Researcher: The target is a lysozyme inhibitor LprI N-terminal domain-containing protein from Paracoccaceae, possibly just one domain of it: MPYHLNLIIACAVFAAFAGTAQASESQTRQAQTVVCLSKMDNGTTWEQCRRIMFEPCTEMELGSARHLDCLKEQKAHWKIHLDANISKLNSSLSMDGAAQLTELLVSWNDYLGQKCDAISKSRTGAGQEAAYVGCEISEYAGVAAEFNTCLSGKSLQPYCKFQQ

The starting nanobody, numbered sequentially rather than by an antibody scheme, is: QVQLVESGGGLVQAGGSLRLSCAASGFTSDNYVLWWYRQAPGKEREWVAAIFVSLGMTWYADSVKGRFTISRDNAKNTVYLQMNSLKPEDTAVYYCNVYTKPSGRPVAGYWGQGTQVTVSA

Predicted structure:
Amino acid sequence: MPYHLNLIIACAVFAAFAGTAQASESQTRQAQTVVCLSKMDNGTTWEQCRRIMFEPCTEMELGSARHLDCLKEQKAHWKIHLDANISKLNSSLSMDGAAQLTELLVSWNDYLGQKCDAISKSRTGAGQEAAYVGCEISEYAGVAAEFNTCLSGKSLQPYCKFQQ
Amino acid sequence: QVQLVESGGGLVQAGGSLRLSCAASGFTSDNYVLWWYRQAPGKEREWVAAIFVSLGMTWYADSVKGRFTISRDNAKNTVYLQMNSLKPEDTAVYYCNVYTKPSGRPVAGYWGQGTQVTVSA
């Protein structure tokens, strides 16, 4: 086989994998985070798991479009984890339980908005949106971690399970 | 004034699909939870799906998980309930209900008039 043909095939295959490698890297970090969270009962810490999603954003210019996209992707992942936790904890609710859950979520979201607005106003320009989204990520991850302790049985707080 | 109007109900064969709509108006913010409830004749009203509108968080009753999907059209203030793989036991009047939390006041609930879903064997 001609050496020239083998080089061309290798180059084309490498270029195709470069694009899929980026998508696979994001999916890999998601999967690693899910695995990390499943090991929290075995000595793995919440902060170790959070760092997997967080680390790539720290290398980007503050408030740049890349930075904001990275932060918004991280927010979406933590929101998915929080949704799953709430769904598992509240799979059977009475009407009173639904009202109790609603009061918690609505009050928390109002607090979240006020807190993150105050934090964003401490910055100027493009840094304001990054500070707002960073604050949202911190709140989502914190509440998701707290509900993880409900699901594992390590917490028996009243908000772990509303009236059935 | 908050108003909720359900639509999209009807008669469908078992295994079929329907999409219900809840048109919501009169809200000053999206900081509320919209619940889909259903009530079969002679039974108590039960929830089936919910969406926290501002965050898009969703959750489902076990009896409909994997078959029903709740979604929102932000531009139209409309929440949808996509019901797939329908069974005769899904036959009920379906209601949307909204809970809001006015500042410094208890949670307030609002109900629509309901839409009939009938699933034939």

Modeller: Every structure and binding outcome here is computed rather than measured.

Researcher: True or false: N31E, V33S, S54T and G56A together are predicted to cost the binder some binding.

Modeller: True, and the predicted loss is large. In CDR1, Asn31 hydrogen-bonds to the target's Asn109 and Val106 backbone, while Val33 rests against target Thr102. In CDR2, Ser54 also bonds to that asparagine, and Gly56 grazes target Lys79. The variant cannot be placed reliably, so its contacts are unknown. Glutamate cannot donate hydrogen bonds as asparagine does, which may contribute.

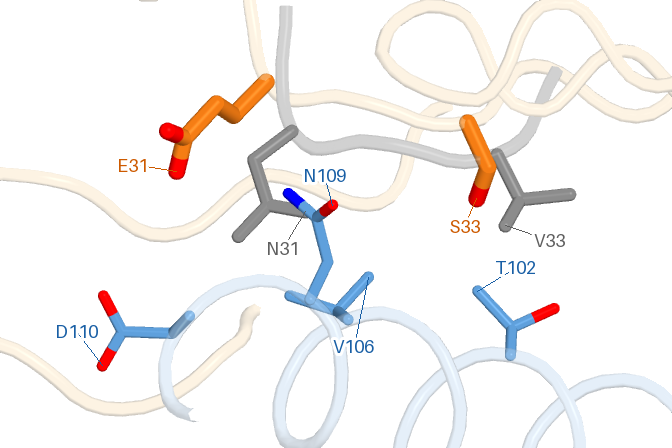
N31E and V33S near target Thr102, Val106, Asn109 and Asp110, with old side chains gray, new ones orange and target residues blue. Here and below, any dashes link polar atoms that lie close in one sampled model; the text counts only contacts that most of the models share.

Researcher: Would T58K with G104P be a step backward?

Modeller: No, a predicted step forward, and this variant becomes the running best. Position 58 in CDR2 only brushes target Asp83 as either residue, and position 104 in CDR3 makes no lasting contact either way. The contacts don't explain the gain, though proline might stiffen the loop.

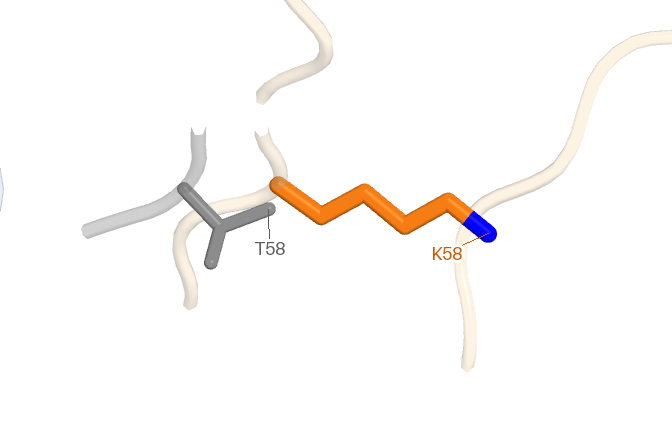
T58K, with no target residue close enough to draw.

Researcher: Pick the word for binding with M57F and K101S: stronger or weaker?

Modeller: Neither; it is predicted to be about equal, so the running best stays. In CDR2, Phe57 keeps methionine's contacts with target Lys79, Leu82 and Asp83 and adds Ile86. In CDR3, Ser101 still meets target Val106 but loses lysine's salt bridge to target Asp110. The gain and loss may cancel.

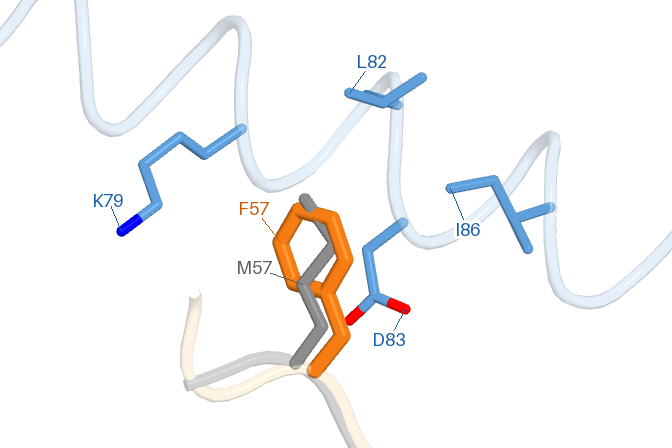
M57F beside target Lys79, Leu82, Asp83 and Ile86.

Researcher: Should the variant with M57E, Y99W, S103R and R105S bind worse than the running best?

Modeller: Yes, far worse in the prediction, with no dependable placement. Glu57 would bring negative charge near the target's Leu82 and Asp83, plausibly a poor match. In CDR3, Tyr99 lies against target Ala99 and Thr102, where tryptophan may be too bulky. The binder also gives up Ser103, which hydrogen-bonds to target Glu103, and Arg105, which has no stable contact.

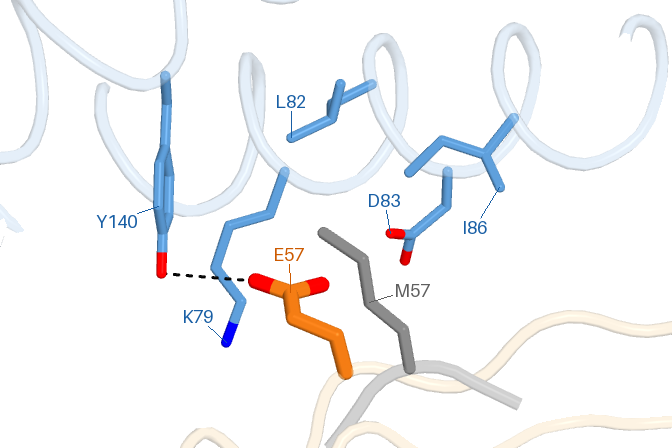
M57E with target Lys79, Leu82, Asp83, Ile86 and Tyr140.

Researcher: Is the combination of S54D, G56M, K101R and R105N an upgrade?

Modeller: No, it is a large predicted downgrade. The binder's Asp54 retains the hydrogen bond to target Asn109, and its Arg101 forms a salt bridge with target Glu103 instead of Asp110. Positions 56 and 105 stay out of regular contact. Elsewhere, binder Trp35 leaves target Asn90 and binder Val107 leaves target Glu103, but these changes don't clearly explain such a drop.

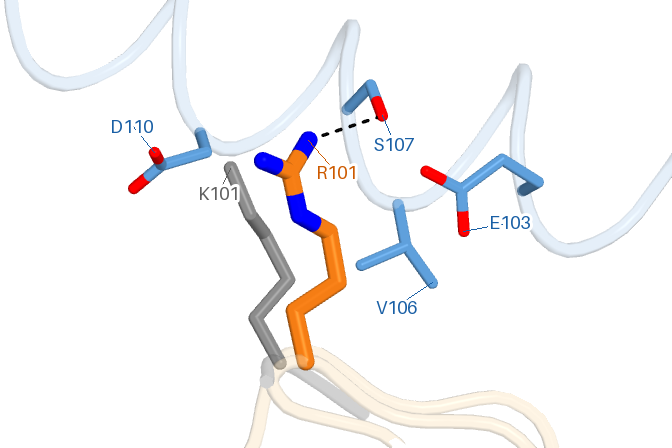
K101R among target Glu103, Val106, Ser107 and Asp110.

Researcher: Can I order S54A, M57F, T100V and K101S together without worrying about losing binding?

Modeller: Going by the prediction, yes: binding should improve, and all four carry into the new running best. Phe57 again reaches target Ile86, and Ser101 again forfeits the salt bridge. Ala54 gives up the hydrogen bond to target Asn109, while CDR3's Val100 only skims target Val106, as threonine does. Since M57F with K101S is neutral, the gain appears to need S54A, T100V or both. Each removes a hydroxyl, which might lower the cost of shedding water.

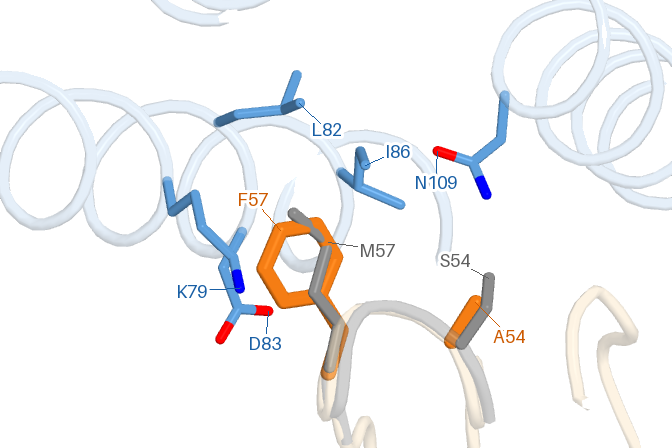
M57F and S54A with target Lys79, Leu82, Asp83, Ile86 and Asn109.

Researcher: True or false: A54G, F57R, S101I and S103H would cost some binding.

Modeller: True, predicted binding falls sharply, and the binder's position becomes uncertain. Arginine replaces the ring covering target Leu82 and Ile86, probably a poor exchange on that hydrophobic patch. Glycine may loosen CDR2, while isoleucine and histidine add bulk where the binder's serines meet target Val106 and Glu103.

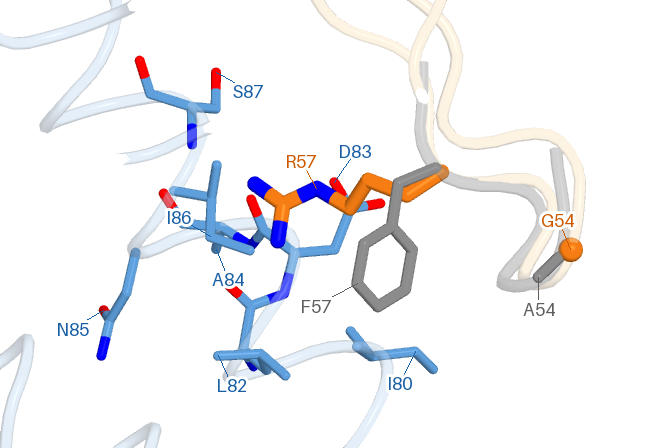
F57R and A54G laid onto the earlier design's pose, with target residues including Leu82, Asp83 and Ile86.

Researcher: Would Y32F, K58P, W59M and Y99N set the binder back?

Modeller: Yes, modelled binding worsens greatly, and no trustworthy pose emerges. The binder's Tyr32, in CDR1, and Lys58 hardly reach the target, although proline could distort the strand. CDR2's Trp59 hydrogen-bonds to target Asp83 and covers Ile86 and Ser87, and methionine cannot supply that donor or flat surface. Asn99 also removes the ring against target Ala99 and Thr102.

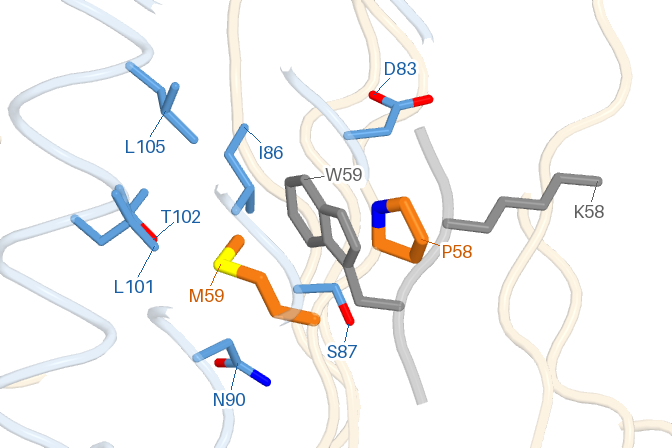
W59M and K58P with target residues including Asp83, Ile86 and Ser87.

Researcher: Stronger or weaker with W59T, S101M, R105H and V107I?

Modeller: Much weaker, by prediction, with the pose unresolved. Threonine is probably too short to replace the binder's Trp59. Histidine is unlikely to preserve the salt bridge that binder Arg105 now makes with target Glu103. The other replacements enlarge CDR3 side chains touching target Val106 and Glu103, so the blame cannot be narrowed down.

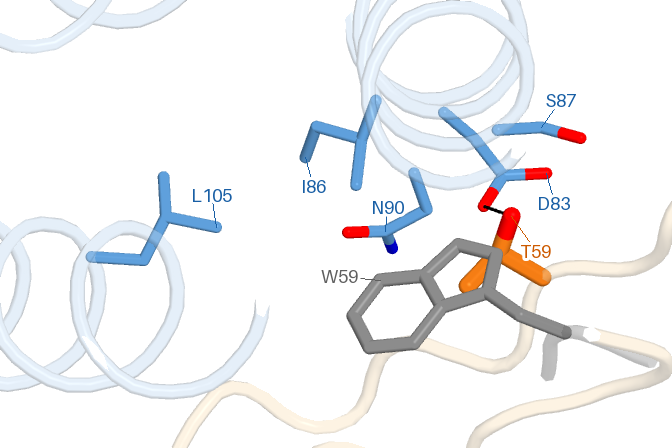
W59T near target Asp83, Ile86, Ser87, Asn90 and Leu105.

Researcher: Should N31S, Y32R, V100N and V107A together bind worse than the running best?

Modeller: Yes, the expected binding is far worse, and the variant has no convincing placement. Serine may be too short for both of Asn31's hydrogen bonds, to the target's Asn109 and Val106 backbone. Ala107 offers less surface to target Glu103. Binder positions 32 and 100 only graze target Val106, so their replacements could act through loop shape.

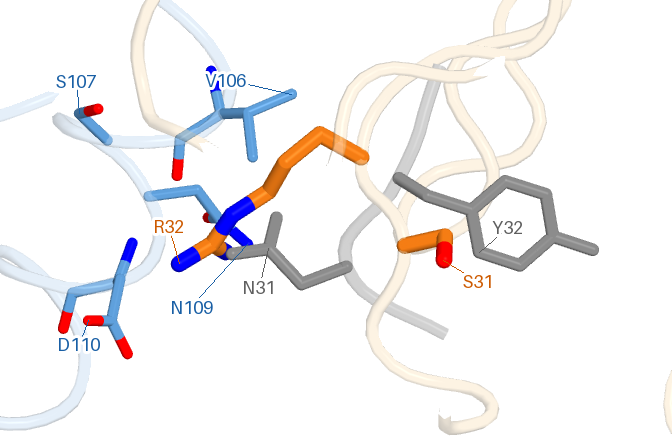
N31S and Y32R laid onto the earlier design's pose, near target Val106, Ser107, Asn109 and Asp110.

Researcher: Are Y32R, L55K, Y99E and S101D an upgrade?

Modeller: No, a steep predicted downgrade, without a credible pose. CDR2's Leu55 leans against target Tyr140 and makes a backbone hydrogen bond to target Lys79, which a lysine here might repel. Glu99 and Asp101 bring acids toward a helix already carrying the target's Glu103 and Asp110, and Arg32 adds another charge near target Val106.

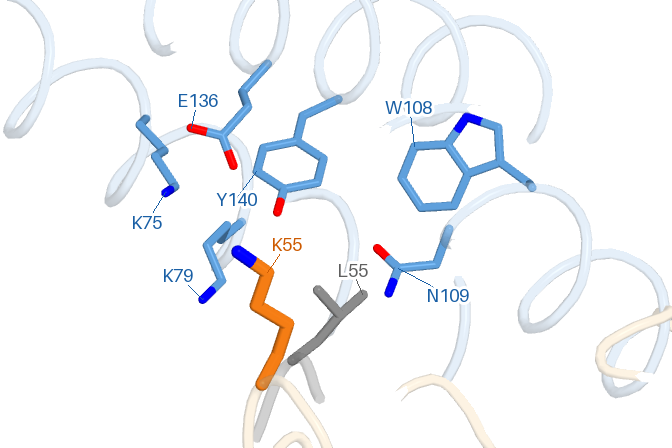
L55K laid onto the earlier design's pose, with target residues including Lys79, Trp108 and Tyr140.

Researcher: Can I order D30N with P102L without risking binding?

Modeller: No, predicted binding drops heavily. Neither position, in CDR1 and CDR3 respectively, holds a target contact before or after. Elsewhere, binder Asn31 gains a hydrogen bond to target Asp110, but the binder's Val33, Trp35 and Ser103 lose contact with the target's Val106, Asn90 and Glu103, respectively. The effect looks indirect, perhaps because the proline helps shape CDR3.

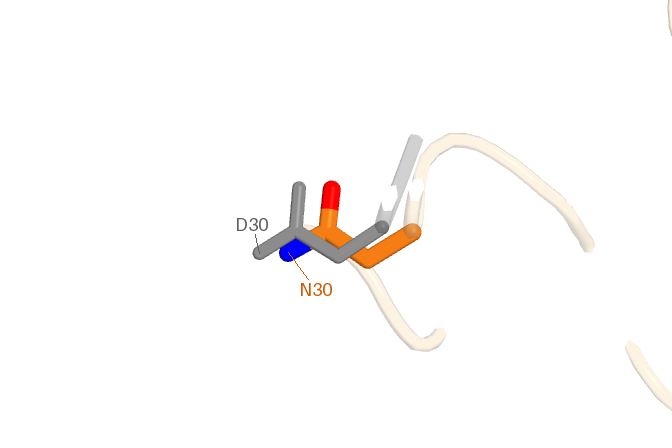
D30N, with no target residue near enough to show.

Researcher: True or false: V33D, F52Y, F57W and S103T would sacrifice some binding.

Modeller: True, a great deal in the model, which cannot settle on a pose. Asp33 would put a charge where valine nestles against target Thr102 and Val106. The other replacements are conservative but larger: Tyr52 in CDR2 by target Leu105 and Asn109, Trp57 by target Leu82 and Ile86, and Thr103 by target Glu103. Buried charge or crowding could be responsible.

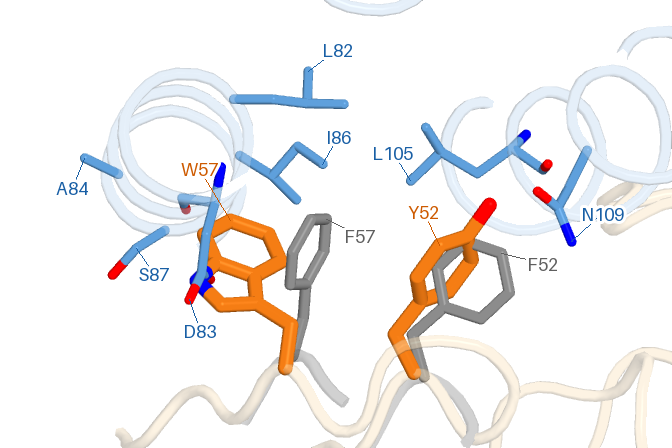
F57W and F52Y laid onto the earlier design's pose, with target residues including Leu82, Ile86, Leu105 and Asn109.

Researcher: Would V33P, A54H, L55F and S103E be a step backward?

Modeller: Yes, a large one in predicted binding, and the new contacts cannot be established. Proline may distort the backbone where binder Val33 meets the target helix. His54 and Phe55 add rings near target Asn109 and Tyr140, and the binder's new glutamate could repel target Glu103.

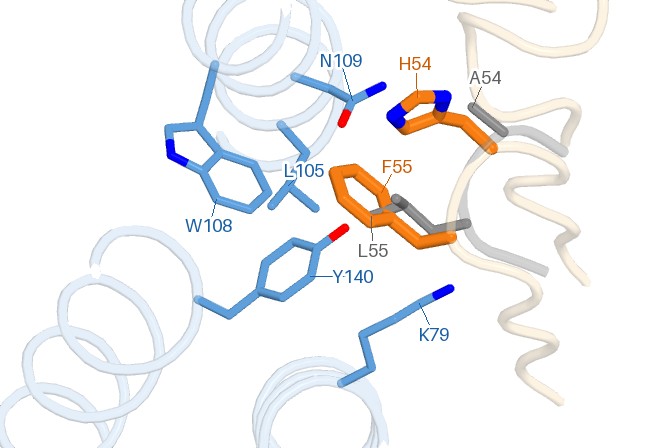
L55F and A54H laid onto the earlier design's pose, near target Lys79, Leu105, Trp108, Asn109 and Tyr140.

Researcher: Which word fits V33H with L55I: stronger or weaker?

Modeller: Weaker, by a wide computed margin, and the docking is unreliable. Histidine is larger and more polar than the valine facing target Thr102 and Val106. Isoleucine branches closer to the backbone than leucine, which could disturb the fit by target Lys79 and Tyr140. At least one replacement seems poorly tolerated.

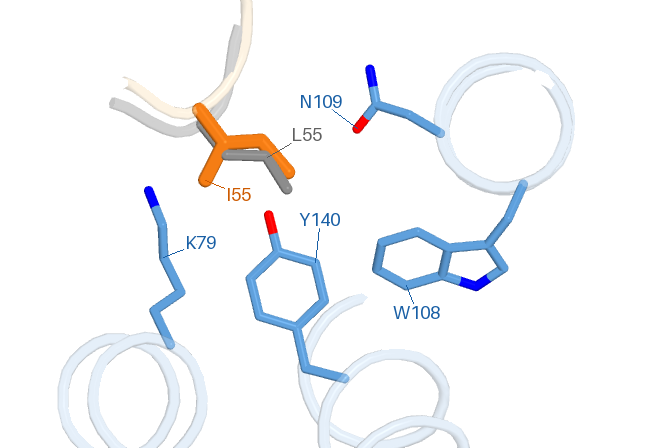
L55I beside target Lys79, Trp108, Asn109 and Tyr140.

Researcher: Should the L55D, F57I, Y99I and V100I variant bind worse than the running best?

Modeller: Yes, it is predicted to be much worse, with no clear binding geometry. Asp55 removes hydrophobic contact surface beside target Tyr140. Ile57 and Ile99 remain hydrophobic but may lack the shape to cover target Leu82 and Ile86, or Ala99 and Thr102. Ile100 enlarges a binder side chain at the interface's edge.

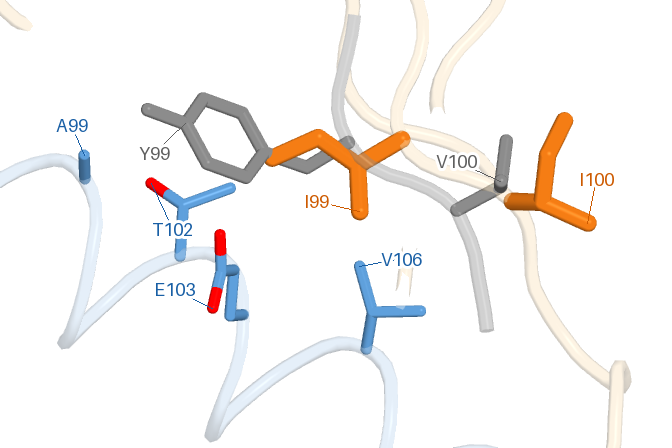
Y99I and V100I near target Ala99, Thr102, Glu103 and Val106.

Researcher: Is the set F52I, F57Y, Y99H and R105H an upgrade?

Modeller: No, a major predicted downgrade, and the pose shifts. Ile52 keeps target Leu105 but trades Asn109 for Thr102 and Val106. Tyr57 gains a hydrogen bond to target Asp83 but leaves Lys79 and Leu82. Neither histidine engages the target consistently, so the binder loses Tyr99's packing and Arg105's salt bridge, as well as Trp35's hydrogen bond to target Thr102. The new contacts apparently fail to compensate.

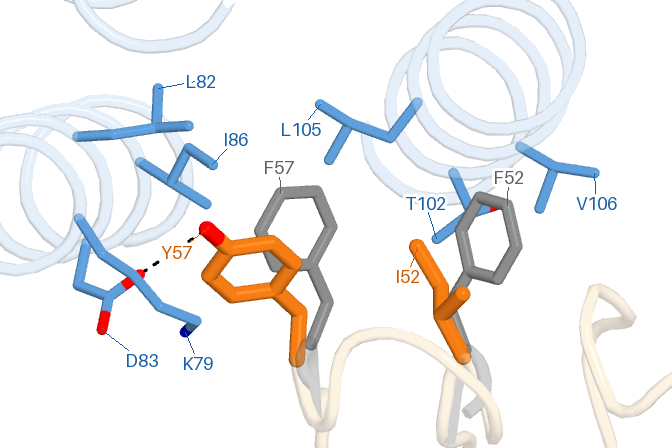
F57Y and F52I, with the old binder laid onto the new pose, near target residues including Asp83, Ile86, Thr102 and Leu105.

Researcher: Can I order Y32M, W35F, F52M and Y99M and expect to keep binding?

Modeller: No, predicted binding falls a long way, with no firm placement. Binder Trp35, at the end of CDR1, touches target Asn90 and Ala98 and hydrogen-bonds to Thr102, a bond phenylalanine cannot make. Flexible methionines replace three more rings, including those against target Leu105 and Ala99, probably loosening the fit.

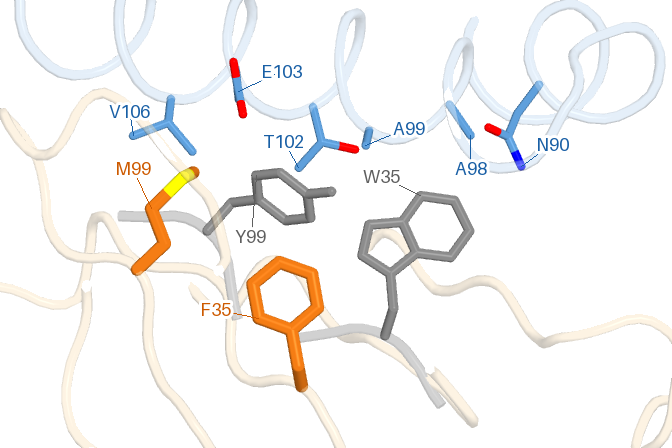
Y99M and W35F with target Asn90, Ala98, Ala99, Thr102, Glu103 and Val106.

Researcher: Which design is best overall?

Modeller: The one carrying S54A, M57F, T58K, T100V, K101S and G104P. It has a confidently modelled interface and is predicted to bind better than the start: QVQLVESGGGLVQAGGSLRLSCAASGFTSDNYVLWWYRQAPGKEREWVAAIFVALGFKWYADSVKGRFTISRDNAKNTVYLQMNSLKPEDTAVYYCNVYVSPSPRPVAGYWGQGTQVTVSA

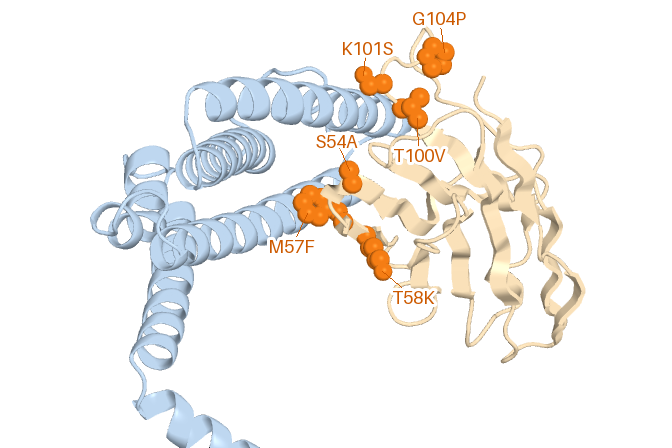
The final complex, with the target pale blue, the binder pale orange and side chains that differ from the start as orange spheres.

Researcher: What does this target want from a binder?

Modeller: The predictions favor close-fitting hydrophobic and aromatic side chains against its helices. Phenylalanine or methionine at binder position 57 suits the target's Leu82 patch, with Trp59 over target Ile86 and Leu55 against target Tyr140. The binder's Val33, Trp35, Phe52 and Tyr99 cover the target's stretch from Ala98 to Asn109, while framework Tyr37, Arg45 and Trp47 meet target Met95 and Asn90.

The favored polar links join binder Asn31 to target Asn109 and the Val106 backbone, Trp35 to target Thr102, Trp59 to target Asp83, and Arg105 to target Glu103. Small residues serve at binder positions 54 and 101, and the best design has prolines at 102 and 104.

The predictions argue against charges on the hydrophobic patches, acids facing target Glu103, extra bulk at binder positions 33 and 54, and stripping the contacting aromatic rings. Because every variant combines replacements, these preferences remain inferences about the individual positions.